The target was the bacterial large ribosomal subunit protein bL21: MATYAIVKTGGKQYKVAVGDLVKVEKIEGAPGTAVDLSPVLVVNGAELTADADKLAKVSVSAEVVEQTKGPKIRIHKFKNKTGYHKRQGHRQPLTVLKVTGIK

The starting antibody Fv, numbered sequentially along each chain, was: VH: EVQLVQSGAEVKKPGASVKVSCKASGYTFTGYLHHWVRQAPGQGLEWIGGIHISLGATKYRQKFQGRVTMTADTSTSTVYMELSSLRSEDTAVYYCARPRKISLSIFGYSEDPVWGQGTLVTVSS VL: DVQVTQSPSSLSASVGDRVTITCRSSQSLSYGSDTNYLSWYLHKPGKAPQLLIYEASNRASGVPDRFSGSGSGTDFTLTISSLQPEDFATYYCMQELTFIRTFGQGTKVEIK

Backbone model:
Amino acid sequence: MATYAIVKTGGKQYKVAVGDLVKVEKIEGAPGTAVDLSPVLVVNGAELTADADKLAKVSVSAEVVEQTKGPKIRIHKFKNKTGYHKRQGHRQPLTVLKVTGIK
Amino acid sequence: EVQLVQSGAEVKKPGASVKVSCKASGYTFTGYLHHWVRQAPGQGLEWIGGIHISLGATKYRQKFQGRVTMTADTSTSTVYMELSSLRSEDTAVYYCARPRKISLSIFGYSEDPVWGQGTLVTVSS
Amino acid sequence: DVQVTQSPSSLSASVGDRVTITCRSSQSLSYGSDTNYLSWYLHKPGKAPQLLIYEASNRASGVPDRFSGSGSGTDFTLTISSLQPEDFATYYCMQELTFIRTFGQGTKVEIK
């Protein structure tokens, strides 16, 4: 049974495990910045941890991989599709995180 | 407390290799990217490369690609930078660093970067 | 690689002077409209580099408010409103838009 957590950021929840790439609402940080995420649930096998006092001792760590809409182009979504590019209302700033630890 | 402590000064001949160590304490070593910066005499700061320990991922500036290797030993909380085929222009002070941390948990706190004290590497005949 | 260029390369100033250093990037350091991935560092001989400003305008912990950063896109400025004796040092901008960082060539601030 793998360990995973449910983290809350930007008003949304995400299921994360070590090694995951997760695209979340924008978090300020350059690529390589370490980020502590806020767990609301940790699952380790059959054991669930949801108590706030116990969760306060849990560290869910990640690294910023990239901020979307930077100089790095997402070839299929931006290069050939004006509909995606013209939909500025859907161009919410997003952050790609790599989950590095749950402890 | 939170610190990075680097190995002592080295004197090397051209063509040799040097391996500089950087020992971390006061934080969870494997949760961070570590990177290296150098300053040659009379020159500015120059970023060399970085390693993310738990992911085993490394990335180097192209100038150093093929000559630099970054590794880590989690049992001693130590990162290493090895630079091979040394030239006189590699004479510099080498720094290890850990980037900022951002905490989104109300029980955590954000942290500024942490830097080692520097290691002088001298390459001379 | 993204290149950054500082101006001036050196300057002479007296205690109490207002000092302005500029940094220009070969490409925009902005993701979207409001975050610019440019940092300013202070470096003295024999000491590790010290972060002053991150994300163009945010002061790092413990950095006096006489230090301020501004700018966006490709043009950035570090201002020291009233130079103090401890501020004689070399200052670097560094782009952090990409994983591979790039420093400016530095600006040496010397006593007049």

Every structure and binding outcome here was predicted by computation, not measured.

Let's talk about heavy Arg100→Lys with heavy Leu104→Gly, a pair predicted to hurt binding badly. Both original CDR-H3 residues had made backbone hydrogen bonds to a target strand, at Ala34 and Asp36 respectively, and the leucine had rested against target Ile27 and Val35. The variant could not be placed reliably. Glycine may have removed a hydrophobic anchor and loosened the loop, though neither swap was tested alone.

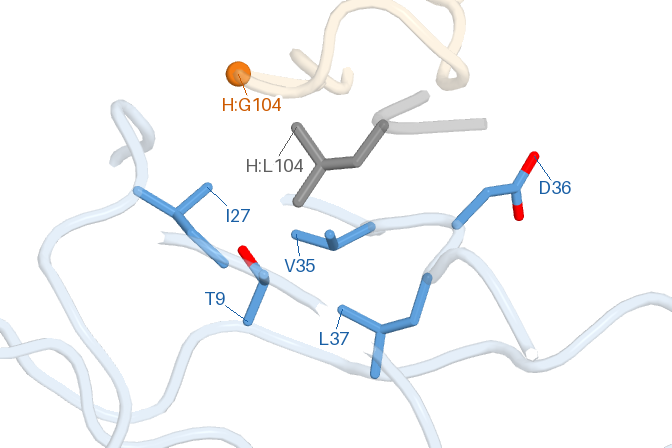
Heavy Leu104→Gly overlaid on the earlier pose, with the old side chain gray, the new residue orange, and target residues including Ile27, Val35 and Asp36 blue. Throughout, dashed lines are the polar contacts of just the one model drawn; the text counts only contacts that most of the models share.

Binding-wise, the variant with light Tyr31→Phe and light Tyr37→Phe was predicted to improve, and it became the working design. In CDR-L1, residue 31 kept its contact with target Gln67 and added Lys26 and Pro93. Residue 37 stayed against target Gly29, Ala30 and Gln67 but gave up its hydrogen bond to Gln67, while heavy Thr28 lost one to target Lys103. The pair's wider packing apparently outweighed those losses.

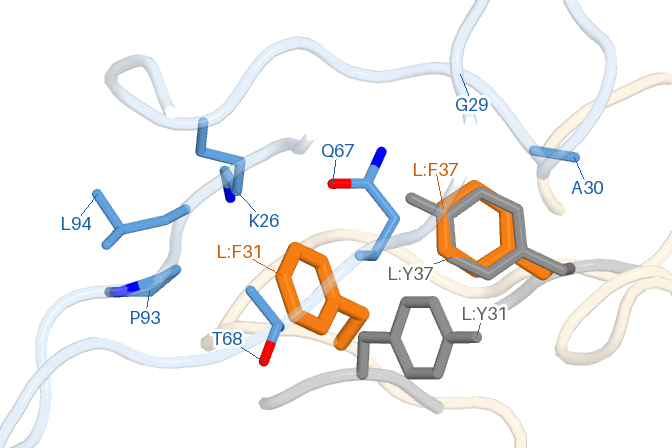
Light Tyr31→Phe and Tyr37→Phe beside target Lys26, Gly29, Ala30, Gln67 and Pro93.

The model said heavy Leu33→Glu greatly weakened the interface. This CDR-H1 leucine had lain against Gly32 in a target loop, and with glutamate no dependable binding arrangement emerged. Burying a charge there was probably costly, and nearby target Glu63 may have added repulsion.

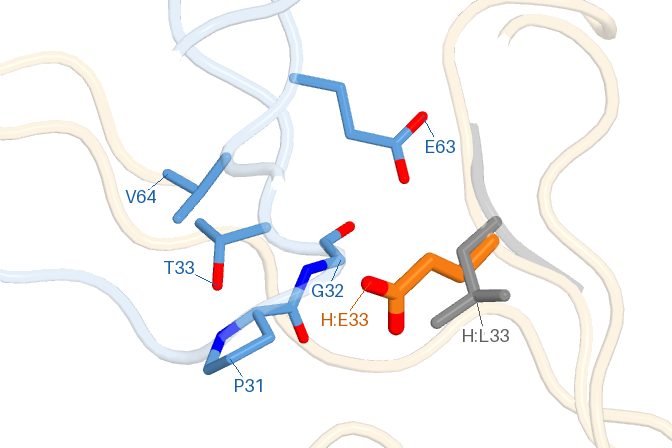
Heavy Leu33→Glu overlaid on the earlier pose, near target Pro31, Gly32 and Glu63.

Next came heavy Pro99→Glu with heavy Arg100→Thr, which together were expected to hurt binding severely. The proline had contacted target Gly32 and the arginine's backbone had paired with target Ala34, but the variant had no convincing fit. Exchanging a rigid ring for a flexible acid could have unsettled CDR-H3, although the threonine may have shared the blame.

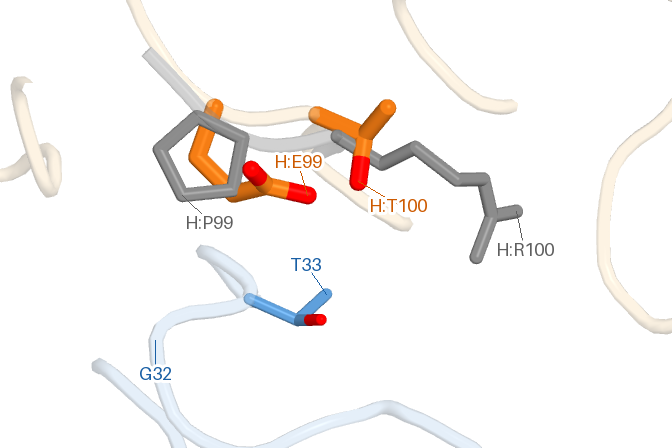
Heavy Pro99→Glu and Arg100→Thr with target Gly32 and Thr33.

In predicted binding, the variant with heavy Leu104→Pro and light Phe37→Tyr was greatly impaired, and its position on the target was uncertain. Proline lacks a backbone NH, so it could have disrupted the pairing with target Asp36 as well as the leucine's hydrophobic packing. That made it the likelier culprit, since the light swap merely restored a tyrosine that the starting design had accommodated, but this round did not separate them.

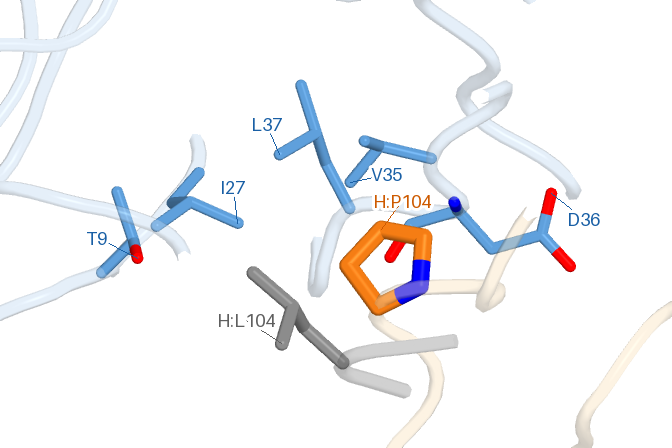
Heavy Leu104→Pro overlaid on the earlier pose, among target Ile27, Val35, Asp36 and Leu37.

According to the model, heavy Gly108→Ala weakened the interface. Both residues only grazed target Asp36, so the contacts did not explain the loss. Glycine permits backbone angles that alanine disfavors, and CDR-H3 may have needed that freedom.

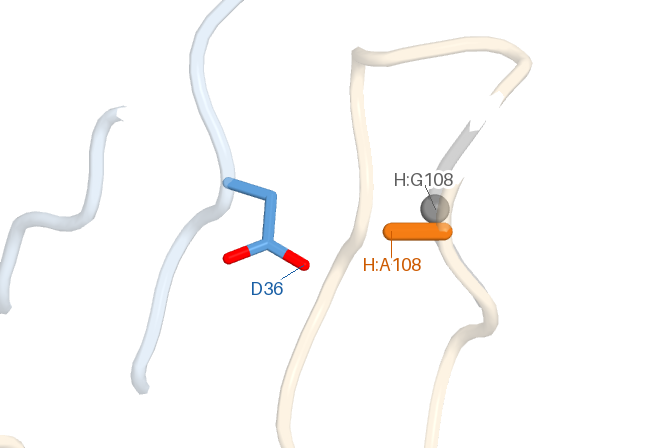
Heavy Gly108→Ala beside target Asp36.

Let's turn to heavy Leu33→Asp, which was computed to hurt binding sharply. Where leucine had sat against target Gly32, aspartate gave no trustworthy complex. Both acids had now failed despite their different lengths, suggesting that negative charge near target Glu63 was the problem.

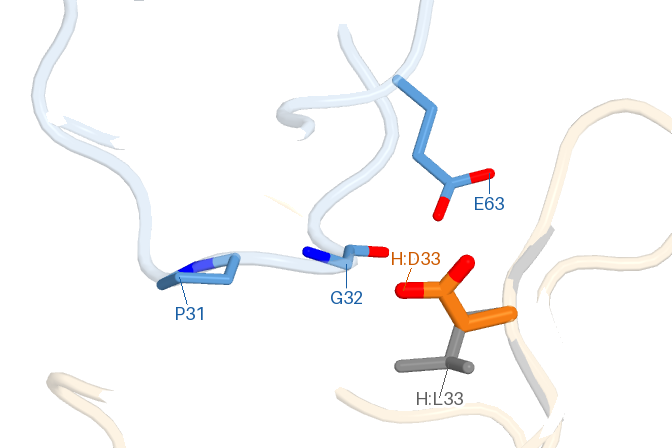
Heavy Leu33→Asp overlaid on the earlier pose, near target Pro31, Gly32 and Glu63.

Binding-wise, the heavy Phe107→Gly variant was predicted to be impaired. The CDR-H3 ring had leaned on Ala56 in a target helix, whereas glycine made no lasting contact. A small nonpolar patch had presumably lost its cover.

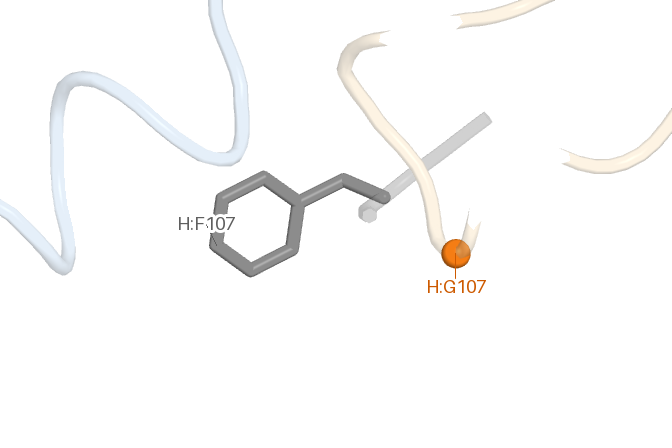
Heavy Phe107→Gly, with the earlier binder overlaid on the variant's pose.

The model said heavy Tyr109→Lys strengthened the interface, and the swap joined the working design. This CDR-H3 tyrosine had only brushed target Asp36, and lysine held no steady partner, so direct contacts did not account for the gain. Longer-range attraction to the acidic target surface was one possibility.

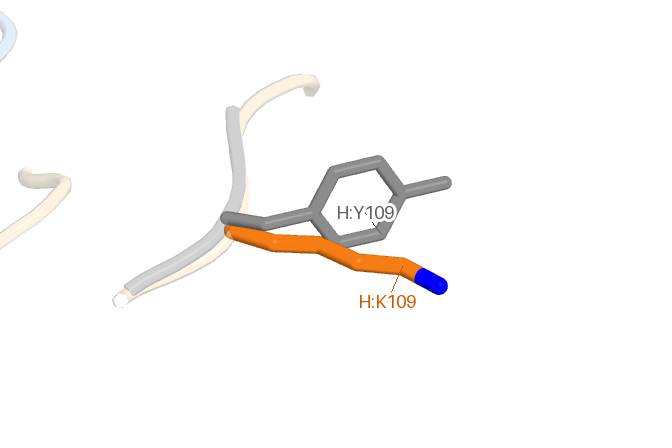
Heavy Tyr109→Lys, with no target residue near enough to draw.

Consider heavy Leu33→Tyr, which left predicted binding about the same. Tyrosine met target Gly32 much as leucine had, so the site seemed to tolerate a larger uncharged side chain without profiting from it. The working design kept leucine.

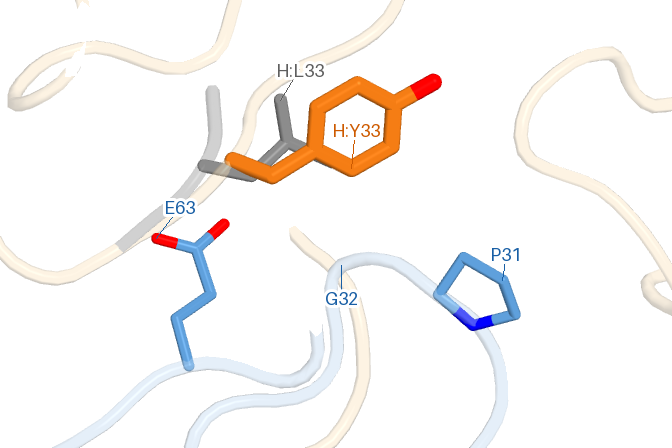
Heavy Leu33→Tyr near target Pro31, Gly32 and Glu63.

For the variant with heavy Arg100→Asn and heavy Leu104→Thr, modelled binding was severely impaired. The earlier backbone bonds to target Ala34 and Asp36 gave way to an uncertain placement. Threonine, shorter and more polar than leucine, may have suited target Ile27 and Val35 poorly, but its effect could not be separated from the asparagine's.

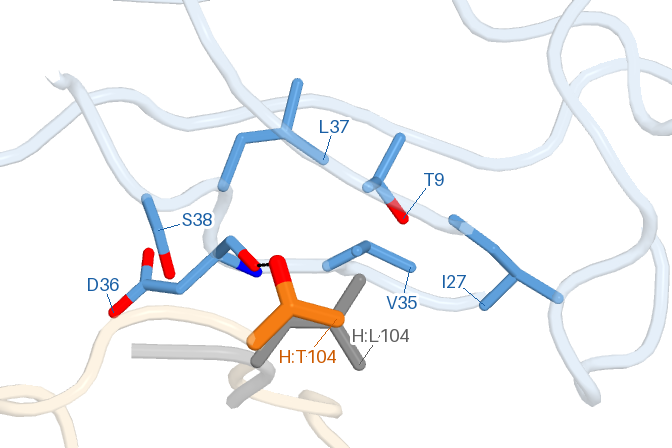
Heavy Leu104→Thr among target Ile27, Val35, Asp36 and Leu37.

In the model, light Arg101→Ser weakened the interface drastically. The CDR-L3 arginine had donated a hydrogen bond to the backbone of target Pro31, while serine made no persistent contact. Serine can donate hydrogen bonds too, but it was probably too short to span the gap.

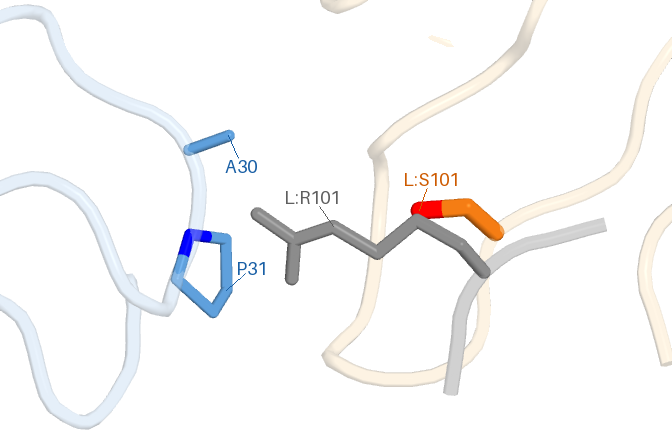
Light Arg101→Ser with target Ala30 and Pro31.

Let's talk about heavy Leu33→Ala, which was predicted to help binding greatly and was carried into the working design. Leucine had pressed against target Gly32, whereas alanine only skimmed Gly32 and Glu63. The gains appeared elsewhere: heavy Leu55 reached target Val65, and light Phe99 settled against target Pro31 and Gly32. A small neutral residue plausibly let these neighbors approach more closely than leucine or tyrosine had, without the charge penalty of the acids.

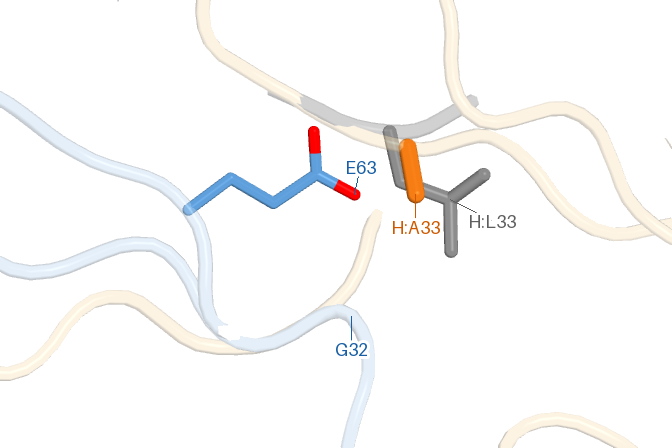
Heavy Leu33→Ala beside target Gly32 and Glu63.

Binding-wise, the light Glu96→Trp variant was computed to be heavily impaired. Either CDR-L3 residue contacted target Ala30, but with tryptophan, light Phe31 lost target Pro93, and light Asp34 lost a salt bridge to target Lys26. That aspartate also moved clear of the like-charged target Glu28, evidently too little compensation. The bulky ring may have shifted CDR-L1 relative to the target.

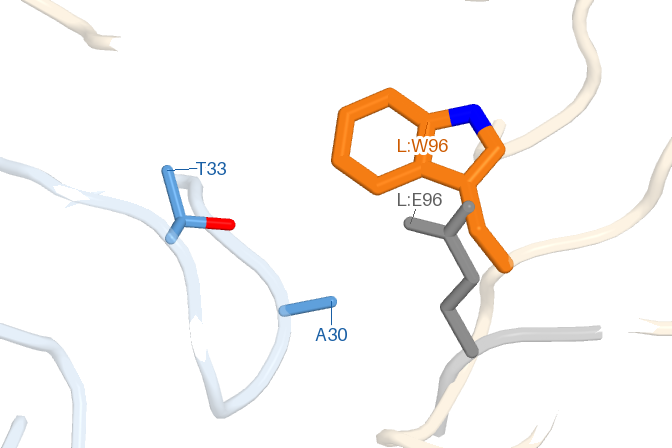
Light Glu96→Trp with target Ala30 and Thr33.

The model said heavy Arg100→Val weakened the interface. The backbone hydrogen bond to target Ala34 disappeared, leaving only glancing contact with Thr33 and Ala34. Heavy Pro99 and Leu104 lost their packing against target Gly32 and Val35, respectively. New contacts from heavy Ala33, Ile102 and Leu104 to target Gly32, Glu28 and Ser38 did not make up the difference. CDR-H3 seemed to have shifted, illustrating how a side chain can matter even when its residue binds through the backbone.

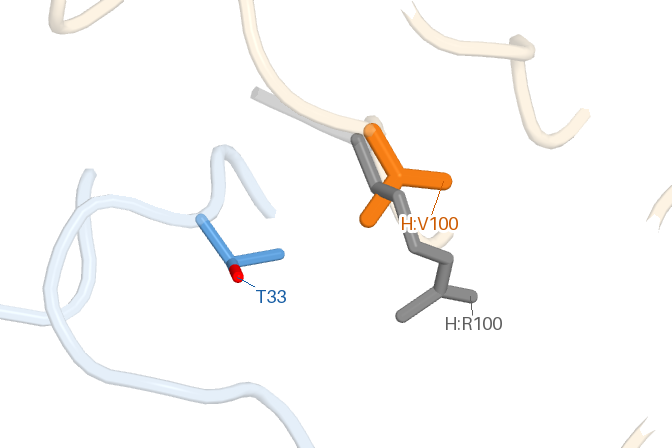
Heavy Arg100→Val beside target Thr33.

The best design carried light Tyr31→Phe, light Tyr37→Phe, heavy Tyr109→Lys and heavy Leu33→Ala. Its interface was modelled with confidence, and its predicted binding ranked far above that of the starting design.

Its sequence was: VH: EVQLVQSGAEVKKPGASVKVSCKASGYTFTGYAHHWVRQAPGQGLEWIGGIHISLGATKYRQKFQGRVTMTADTSTSTVYMELSSLRSEDTAVYYCARPRKISLSIFGKSEDPVWGQGTLVTVSS VL: DVQVTQSPSSLSASVGDRVTITCRSSQSLSFGSDTNFLSWYLHKPGKAPQLLIYEASNRASGVPDRFSGSGSGTDFTLTISSLQPEDFATYYCMQELTFIRTFGQGTKVEIK

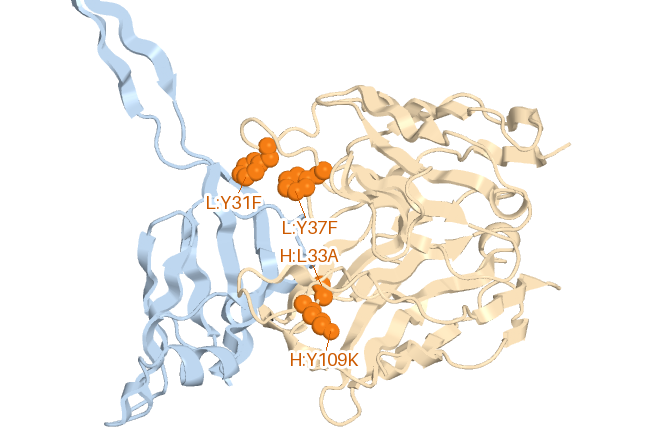
The whole final complex, with the target pale blue, the binder pale orange, and side chains that differ from the start as orange spheres.

Taken together, the predictions favored a binder whose CDR-H3 ran along the target strand at Ala34 and Asp36, held by backbone hydrogen bonds from heavy Arg100, Ile102 and Leu104. Heavy Lys101 added a salt bridge to target Asp36. Large hydrophobic side chains were preferred at heavy 107, against target Ala56, and probably at heavy 104, against target Ile27 and Val35, although that leucine was only ever changed alongside another residue. Arginine beat valine at heavy 100, glycine beat alanine at heavy 108, and lysine beat tyrosine at heavy 109.

Around the target stretch from Lys26 to Gly32, the predictions favored a small neutral residue at heavy 33, phenylalanines at light 31 and 37 taken as a pair, and a long hydrogen-bond donor at light 101. They argued against acids at heavy 33, tryptophan's bulk at light 96, and swaps likely to disturb the backbone pairing between CDR-H3 and the target.